Engineer: The target is an SMI1/KNR4 family protein from Chitiniphilus: MEEGWGTTIFSDPAFEHLVAELHFDGNFLLLLDRDDGRDSISISFPDPAQKGAMHTRVKLSDFMSALIAAVENLNR

The starting antibody Fv, numbered sequentially along each chain, is: VH: EVQLVESGGGLVKPGGSLRLSCAASGYNINTGPVHWVRQAPGKGLEWIGYITPALDKTHYNEKFKTRFTISVDKAKNSAYLQMNSLRAEDTAVYYCTRHEDGILGFAYWGQGTLVTVSS VL: DIQMTQSPSSLSASVGDRVTITCRASEDIEGDLAWYQQKPGKVPKLLIYDADKLQTGVPSRFSGTGSGTDYTLTISSLQPEDVATYFCQQLKSASATFGQGTKLEIK

Here is the predicted structure of the unmutated complex.
Amino acid sequence: MEEGWGTTIFSDPAFEHLVAELHFDGNFLLLLDRDDGRDSISISFPDPAQKGAMHTRVKLSDFMSALIAAVENLNR
Amino acid sequence: EVQLVESGGGLVKPGGSLRLSCAASGYNINTGPVHWVRQAPGKGLEWIGYITPALDKTHYNEKFKTRFTISVDKAKNSAYLQMNSLRAEDTAVYYCTRHEDGILGFAYWGQGTLVTVSS
Amino acid sequence: DIQMTQSPSSLSASVGDRVTITCRASEDIEGDLAWYQQKPGKVPKLLIYDADKLQTGVPSRFSGTGSGTDYTLTISSLQPEDVATYFCQQLKSASATFGQGTKLEIK
């Protein structure tokens, strides 16, 4: 089964604006929201300790910066 | 090929209960909300609610939330609509639907299953 | 809940006519609107999403426009196969309400 990447856009009552779920091969990875504006996207992750729960809502820009820094540290 | 197939419709007396099934194939049901929509004979479309299978999170039209429950069985790649305390006005064709990747509207519809609530 | 009101409830038109169907939301839905076609005895079919984007496989005579609370579906040149009931739907809120429908017939 080759599912690859998928994005589902819908409205969630916990948010004022639309959300996006990102999936890979049928696995839910993260949720994006724009409640702080289209230029201030936030990213949330599944809680490994509580099945079905979300935690860790951070700015997408901050996450991307941290990811870049982690890659640089890995490659040093 | 993505397909949704509803089943479980039939004749039921007022006050009765019925569980509808939505069998998904060609995709993993976990990848987004599954919506239920109904249409009474000769009438318009009415949104019932959805479940997000990944988070097991539901949202309902207020009209139905005390009597109808949406659930999912990921192992069977299926969603369900449990209907209780049925009334004559619940007579309708019931559809399950979902979004296409990146599309906000309901791109995939099953063929529907008829529920008739009558004495 | 956001109420969606379609106008007209029904209409008759001739082949080749330009047909316009409107949908009004009770509050700003930010273009989060879909249009559906339901031919007699068939299941609904998505025509337009995001107010103005044409779904794959839908003829180019169909188009959508609008913003805020007011939205329009246009058929530029009506064809016999366009006999159907048309529904709008807002998806801005999680309670994704439909309009009551517009029944389109050929004279």

Analyst: Every structure and binding effect here is a computed prediction, not a measurement.

Engineer: Heavy-chain Asp101, in CDR-H3, rests against target Gly6 and Thr7 and hydrogen-bonds to the Thr7 backbone. Should I expect tryptophan in its place to leave binding intact, or change it?

Analyst: Leave it intact, by prediction. Tryptophan gives up the hydrogen bond but covers target Gly6, Thr7 and Thr8, perhaps an even trade. Asp101 stays.

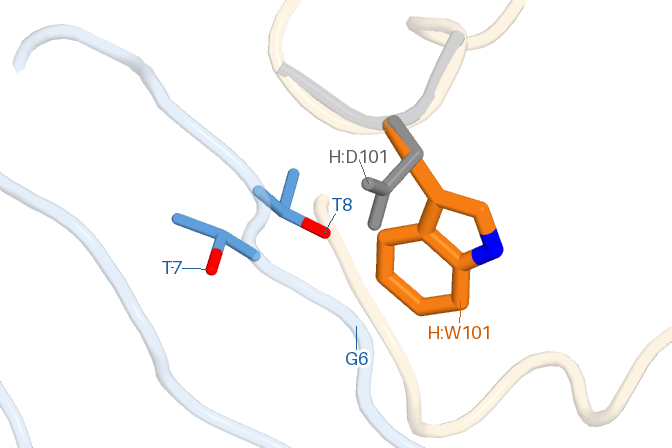
Tryptophan in place of heavy-chain Asp101 beside target Gly6, Thr7 and Thr8, with the old side chain gray, the new one orange and the target blue. Each close-up shows one of several predicted models, with close polar atoms joined by dashes; only those that persist from model to model count as bonds in the text.

Engineer: Heavy-chain Asn28, in CDR-H1, leans on target Gly26. Predict how serine in its place affects complex formation.

Analyst: It is predicted to be essentially unaffected, so Asn28 remains. Serine hydrogen-bonds to the Gly26 backbone while heavy-chain Asn30 stops doing so, and the two changes may cancel.

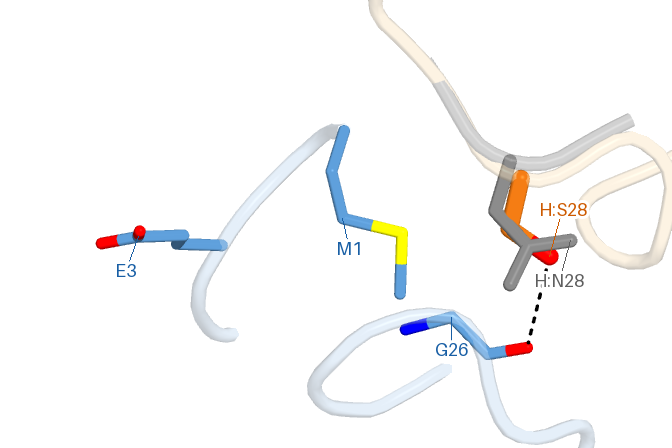
Serine in place of heavy-chain Asn28, with target Glu3 and Gly26.

Engineer: Would you keep or drop a variant with threonine in place of both heavy-chain Asn28 and Asn30, which meet target Gly26 through packing and a hydrogen bond respectively?

Analyst: Either way; predicted binding hardly shifts, and the asparagines stay. Each threonine reproduces its predecessor's contact, so another small polar residue seems to serve.

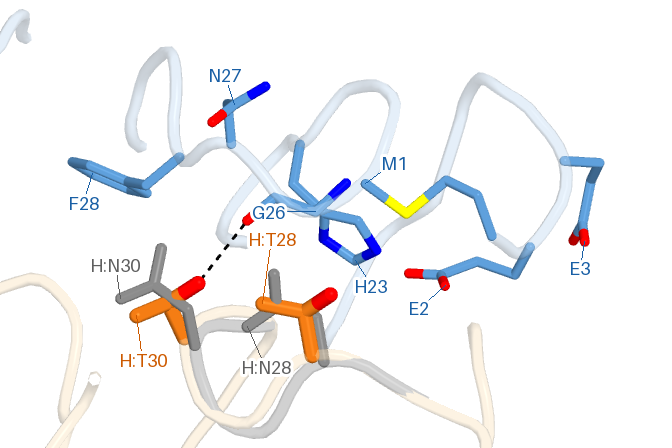
Threonines in place of heavy-chain Asn28 and Asn30, near target His23, Gly26 and Asn27.

Engineer: I'm planning serine in place of heavy-chain Gly32 and leucine in place of Pro33. The glycine grazes target Thr8, Glu21 and His23, and the proline sits against Thr8 and Phe10. What happens to binding?

Analyst: Predicted binding decreases, so both are discarded. Serine only brushes Thr8, and leucine holds Phe10 but loses Thr8. Heavy-chain Asn28, His99 and Asp101 also lose packing. The added bulk may disturb the seating of CDR-H1, though neither replacement can be blamed individually.

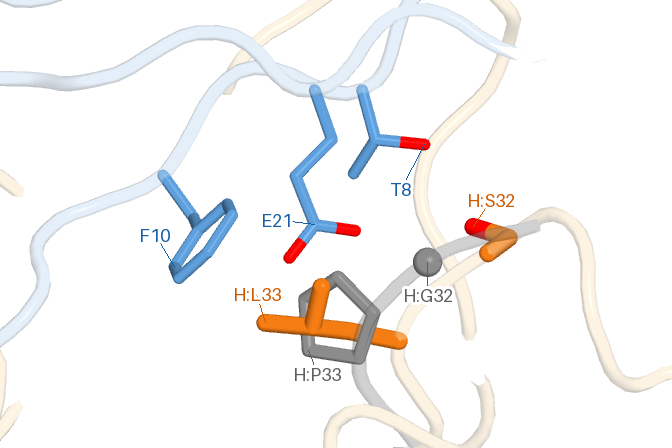
Serine and leucine in place of heavy-chain Gly32 and Pro33, with target Thr8, Phe10 and Glu21.

Engineer: Heavy-chain Thr52, in CDR-H2, touches target Phe10. Report the expected outcome of alanine in its place.

Analyst: Likely comparable to the working design, which keeps threonine. Alanine still reaches Phe10, suggesting that the hydroxyl is dispensable.

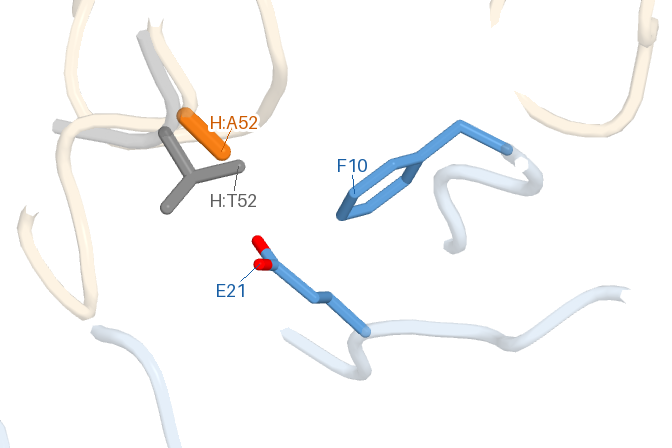
Alanine in place of heavy-chain Thr52, with target Phe10 and Glu21.

Engineer: Should I expect glutamine in place of heavy-chain Asp101, with its packing on target Gly6 and Thr7 and its hydrogen bond, to change binding?

Analyst: Predicted binding is left intact, and glutamine is not adopted. It retains the packing without the bond to Thr7, so neither that bond nor the negative charge appears essential.

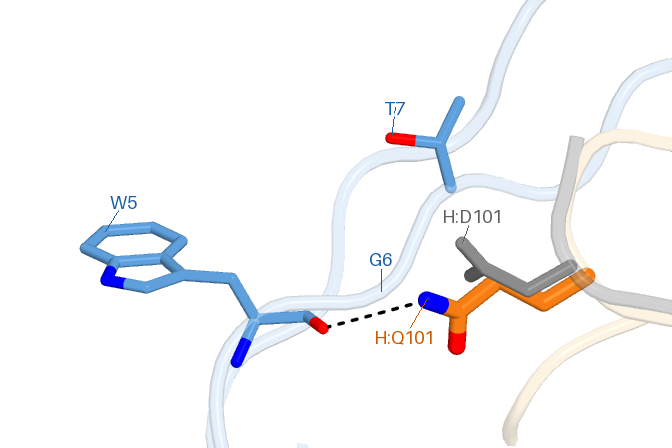
Glutamine in place of heavy-chain Asp101, with target Trp5, Gly6 and Thr7.

Engineer: Heavy-chain Leu104, in CDR-H3, lies against target Ile9 and Leu18. Predict the outcome of methionine in its place.

Analyst: Complex formation is predicted to be disfavoured, so leucine stays. Methionine keeps both partners and adds target Phe10, so lost contacts cannot explain this. Branched leucine may fit the hydrophobic patch better than a longer, more flexible chain.

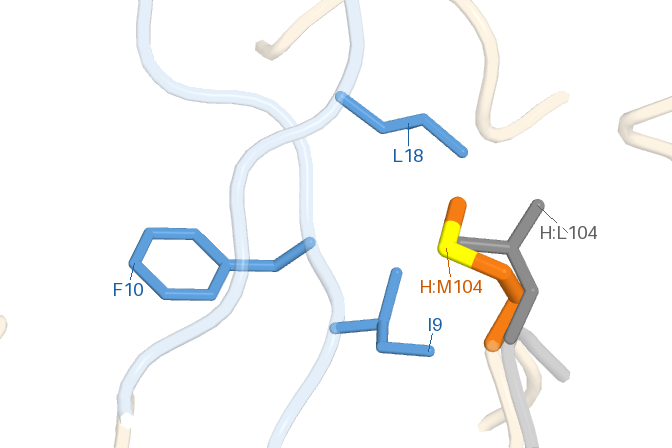
Methionine in place of heavy-chain Leu104, with target Ile9, Phe10 and Leu18.

Engineer: Heavy-chain Tyr50, in CDR-H2, packs against target Phe10 and hydrogen-bonds to the Ser11 backbone. Would you keep or drop a variant with leucine there?

Analyst: Drop it; predicted binding suffers badly. Leucine loses Phe10 and only skims Ser11. Tyrosine probably matters because it offers both an aromatic ring for Phe10 and a hydroxyl that reaches the backbone, and leucine has neither.

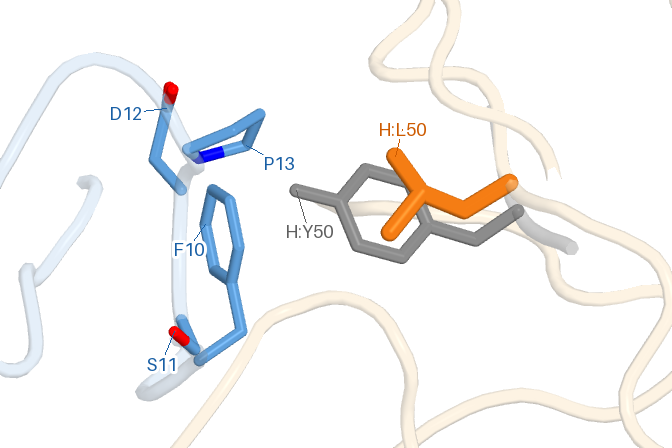
Leucine in place of heavy-chain Tyr50, with target Phe10, Ser11, Asp12 and Pro13.

Engineer: I'm planning valine in place of light-chain Leu91, a CDR-L3 residue in marginal contact with target Ser11 and Leu18. What happens?

Analyst: Predicted binding decreases sharply, and Leu91 is retained. Valine makes the same faint contacts, so they don't account for the loss. Leucine may support the surrounding loops in a way that shorter, beta-branched valine cannot.

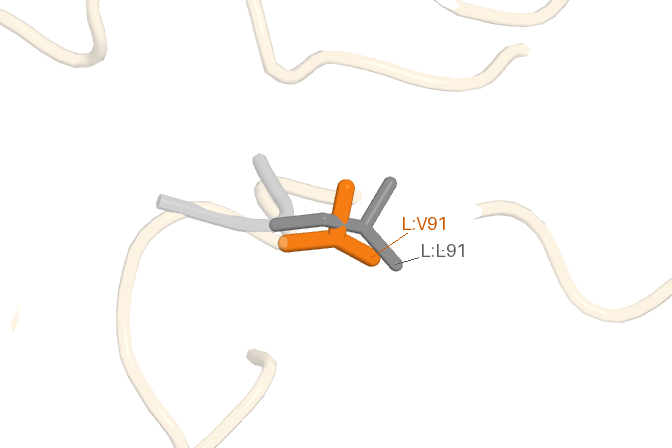
Valine in place of light-chain Leu91, with no target residue near enough to be drawn.

Engineer: Report the expected outcome of glutamate in place of heavy-chain Asp101, which contacts target Gly6 and Thr7.

Analyst: Likely comparable to the working design, which is unchanged. Glutamate preserves the packing and the bond to the Thr7 backbone, so the extra length seems tolerated. Heavy-chain Asn30 loses its bond to target Gly26 without evident cost.

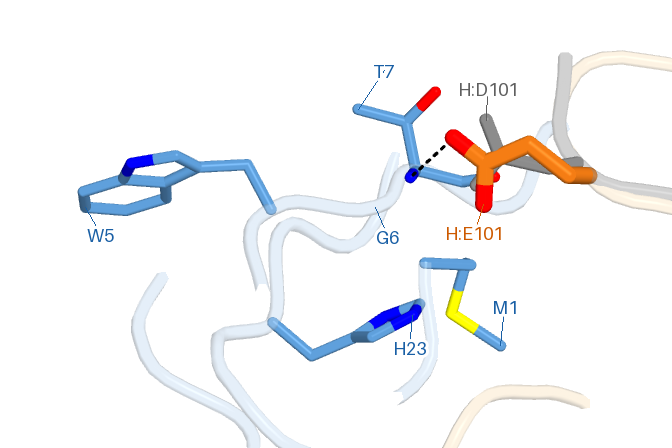
Glutamate in place of heavy-chain Asp101, with target Trp5, Gly6, Thr7 and His23.

Engineer: Light-chain Ser93, in CDR-L3, just brushes target Ser11. Should I expect threonine in its place to alter binding?

Analyst: No, binding is predicted to hold steady, and serine stays. Threonine touches Ser11 just as lightly, so its extra methyl apparently finds little to do.

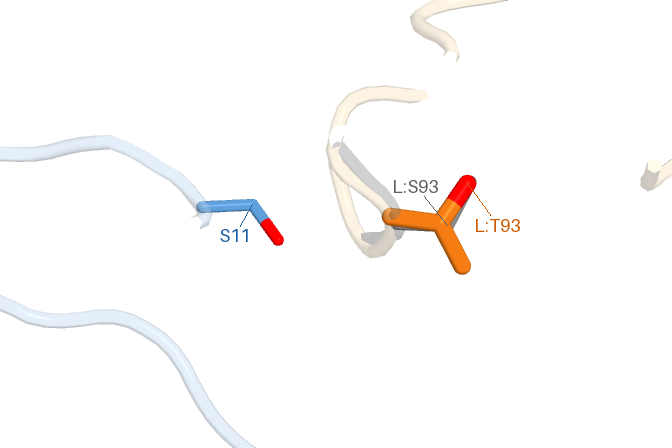
Threonine in place of light-chain Ser93, with target Ser11.

Engineer: Light-chain Glu30, in CDR-L1, has glancing contacts with target His17 and Arg34. Predict the outcome of leucine in its place.

Analyst: Complex formation is predicted to be about the same, so glutamate remains. Leucine grazes only His17. The charge probably contributes little at this edge of the interface.

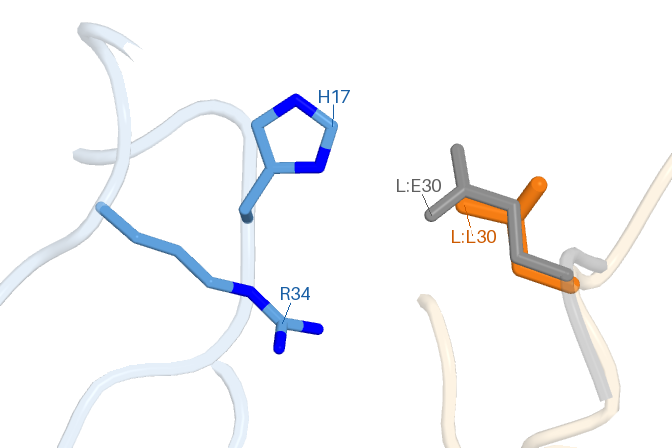
Leucine in place of light-chain Glu30, with target His17 and Arg34.

Engineer: Consider arginine in place of heavy-chain Tyr27 and serine in place of Thr31, both in CDR-H1. The tyrosine has no consistent target contact. The threonine packs against target His23 and Gly26, and its backbone hydrogen-bonds to Thr8. Keep or drop?

Analyst: Keep it; predicted binding improves, and this becomes the working design. Arg27 hydrogen-bonds to target Thr8, and Ser31 to target Glu3. These polar links may outweigh the threonine's lost contacts, and a positive charge could suit this acidic target. The replacements came together, so neither gets sole credit.

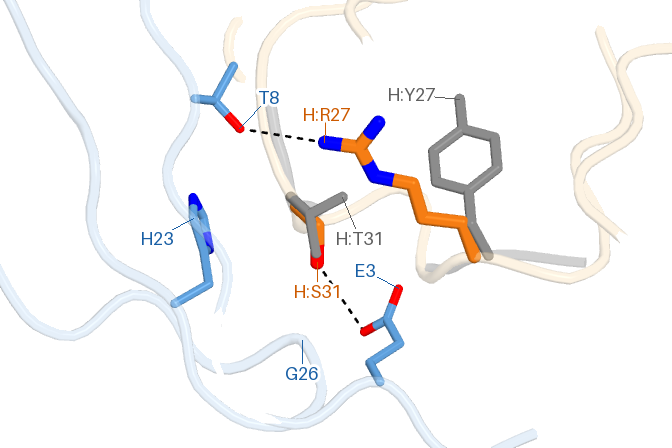
Arginine and serine in place of heavy-chain Tyr27 and Thr31, with target Glu3, Thr8, His23 and Gly26.

Engineer: On that background, I'm planning tryptophan in place of heavy-chain Asp101, which still packs against target Gly6 and Thr7 and bonds to the Thr7 backbone. What happens?

Analyst: Predicted binding increases, and Trp101 joins the working design. The ring spans target Glu3, Gly6 and Thr7, although aspartate's hydrogen bond goes, as does the one from heavy-chain Arg27 to Thr8. Since this replacement was neutral earlier, its value seems to depend on the altered CDR-H1, which may position Glu3 where the ring can reach it.

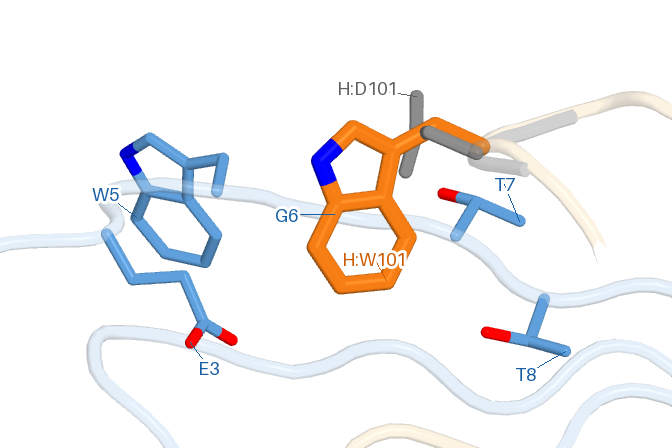
Tryptophan in place of heavy-chain Asp101, with target Glu3, Gly6, Thr7 and Thr8.

Engineer: Report the expected outcome of lysine in place of heavy-chain Asn30 together with leucine in place of Tyr50. The asparagine bonds to the target's Gly26 backbone, and the tyrosine engages Phe10 and Ser11.

Analyst: Likely impaired relative to the working design, so neither is carried forward. Lys30 rests against Gly26 and bonds through its backbone to target His23, while Leu50 again loses Phe10 and the Ser11 bond. Leucine was damaging alone, making it the probable cause; lysine's own effect is unresolved.

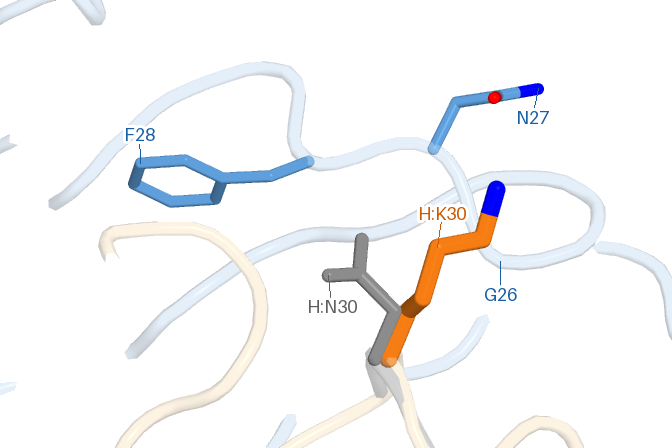
Lysine in place of heavy-chain Asn30, with target Gly26, Asn27 and Phe28.

Engineer: Heavy-chain Leu55, in CDR-H2, sits against target Phe28, Gly52 and Met54. Should I expect arginine in its place to leave binding intact, or change it?

Analyst: Change it, for the better, by prediction, and Arg55 enters the working design. It forms salt bridges with target Asp12 and Glu21 while packing against Phe28, Leu31 and Met54. Its long aliphatic stem probably does leucine's job while the charged tip reaches two acids. The gain comes despite heavy-chain Trp101 losing touch with Glu3.

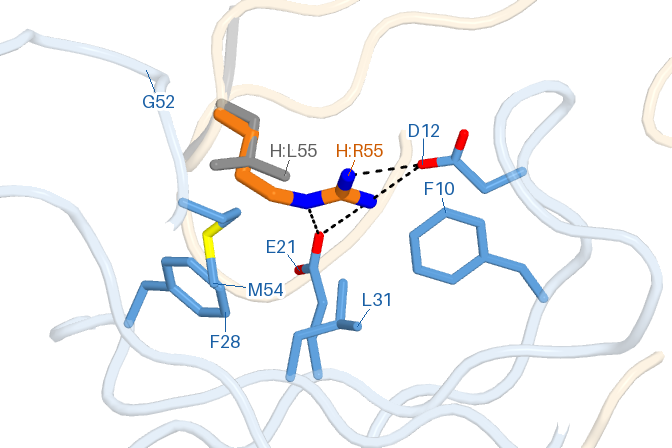
Arginine in place of heavy-chain Leu55, with target Asp12, Glu21, Phe28, Leu31 and Met54.

Engineer: Light-chain Leu33, in CDR-L1, has no lasting contact with the target. Predict the outcome of valine in its place.

Analyst: Complex formation is predicted to be essentially unaffected, and leucine stays. Valine also remains clear of the target, which presumably explains the indifference.

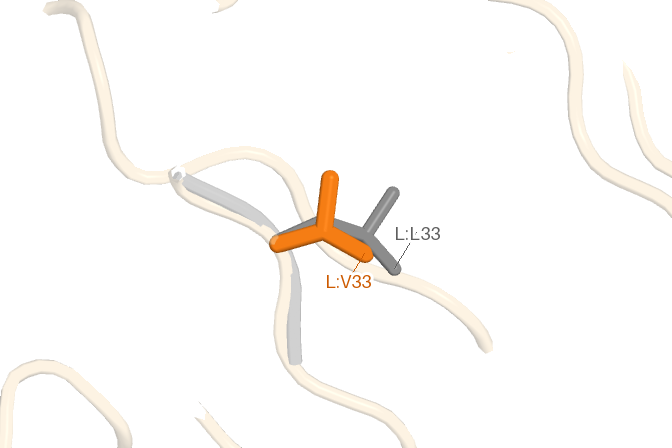
Valine in place of light-chain Leu33, with no target residue within drawing range.

Engineer: Which design comes out best overall?

Analyst: The one carrying heavy-chain Arg27, Ser31, Arg55 and Trp101, with the light chain unchanged. It is predicted to bind far better than the start, through a confidently modelled interface: VH: EVQLVESGGGLVKPGGSLRLSCAASGRNINSGPVHWVRQAPGKGLEWIGYITPARDKTHYNEKFKTRFTISVDKAKNSAYLQMNSLRAEDTAVYYCTRHEWGILGFAYWGQGTLVTVSS VL: DIQMTQSPSSLSASVGDRVTITCRASEDIEGDLAWYQQKPGKVPKLLIYDADKLQTGVPSRFSGTGSGTDYTLTISSLQPEDVATYFCQQLKSASATFGQGTKLEIK

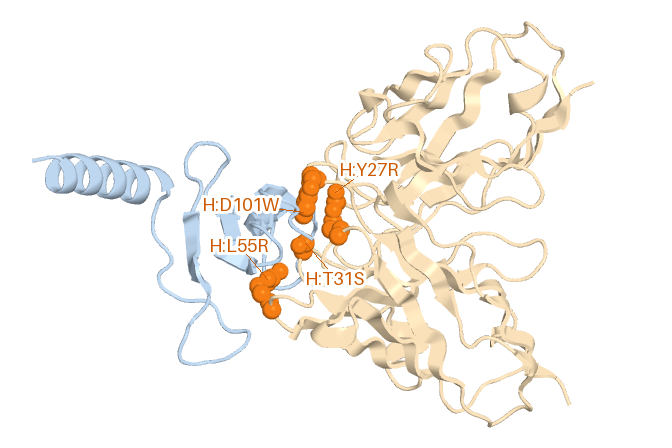
The whole final complex, with the target pale blue, the binder pale orange and side chains that differ from the start as orange spheres.

Engineer: What does this target want from a binder?

Analyst: The predictions favour close coverage of the target stretch from Gly6 to Pro13. Heavy-chain Tyr50 supplies a ring for Phe10 and a hydroxyl for Ser11, Pro33 fits against Thr8 and Phe10, and Leu104 gives Ile9 and Leu18 a branched hydrophobic partner. Backbone hydrogen bonds run from heavy-chain Gly102 to target Thr7, and from light-chain Lys92 and Ala94 to target Ser11.

Around that core, they favour partners for the target's acids. Heavy-chain Arg55 pairs with Asp12 and Glu21 while covering a hydrophobic patch, Lys57 also pairs with Asp12, and Ser31 bonds to Glu3. A broad aromatic at heavy-chain 101 helps once Arg27 and Ser31 are present, although Arg27 ends up without a steady contact of its own. Small polar residues suffice at heavy-chain 28 and 30, and alanine is tolerated at 52.

The predictions argue against leucine at heavy-chain 50, methionine at 104, and enlarging 32 and 33 together. They also warn against shortening light-chain Leu91 to valine, even though it scarcely meets the target.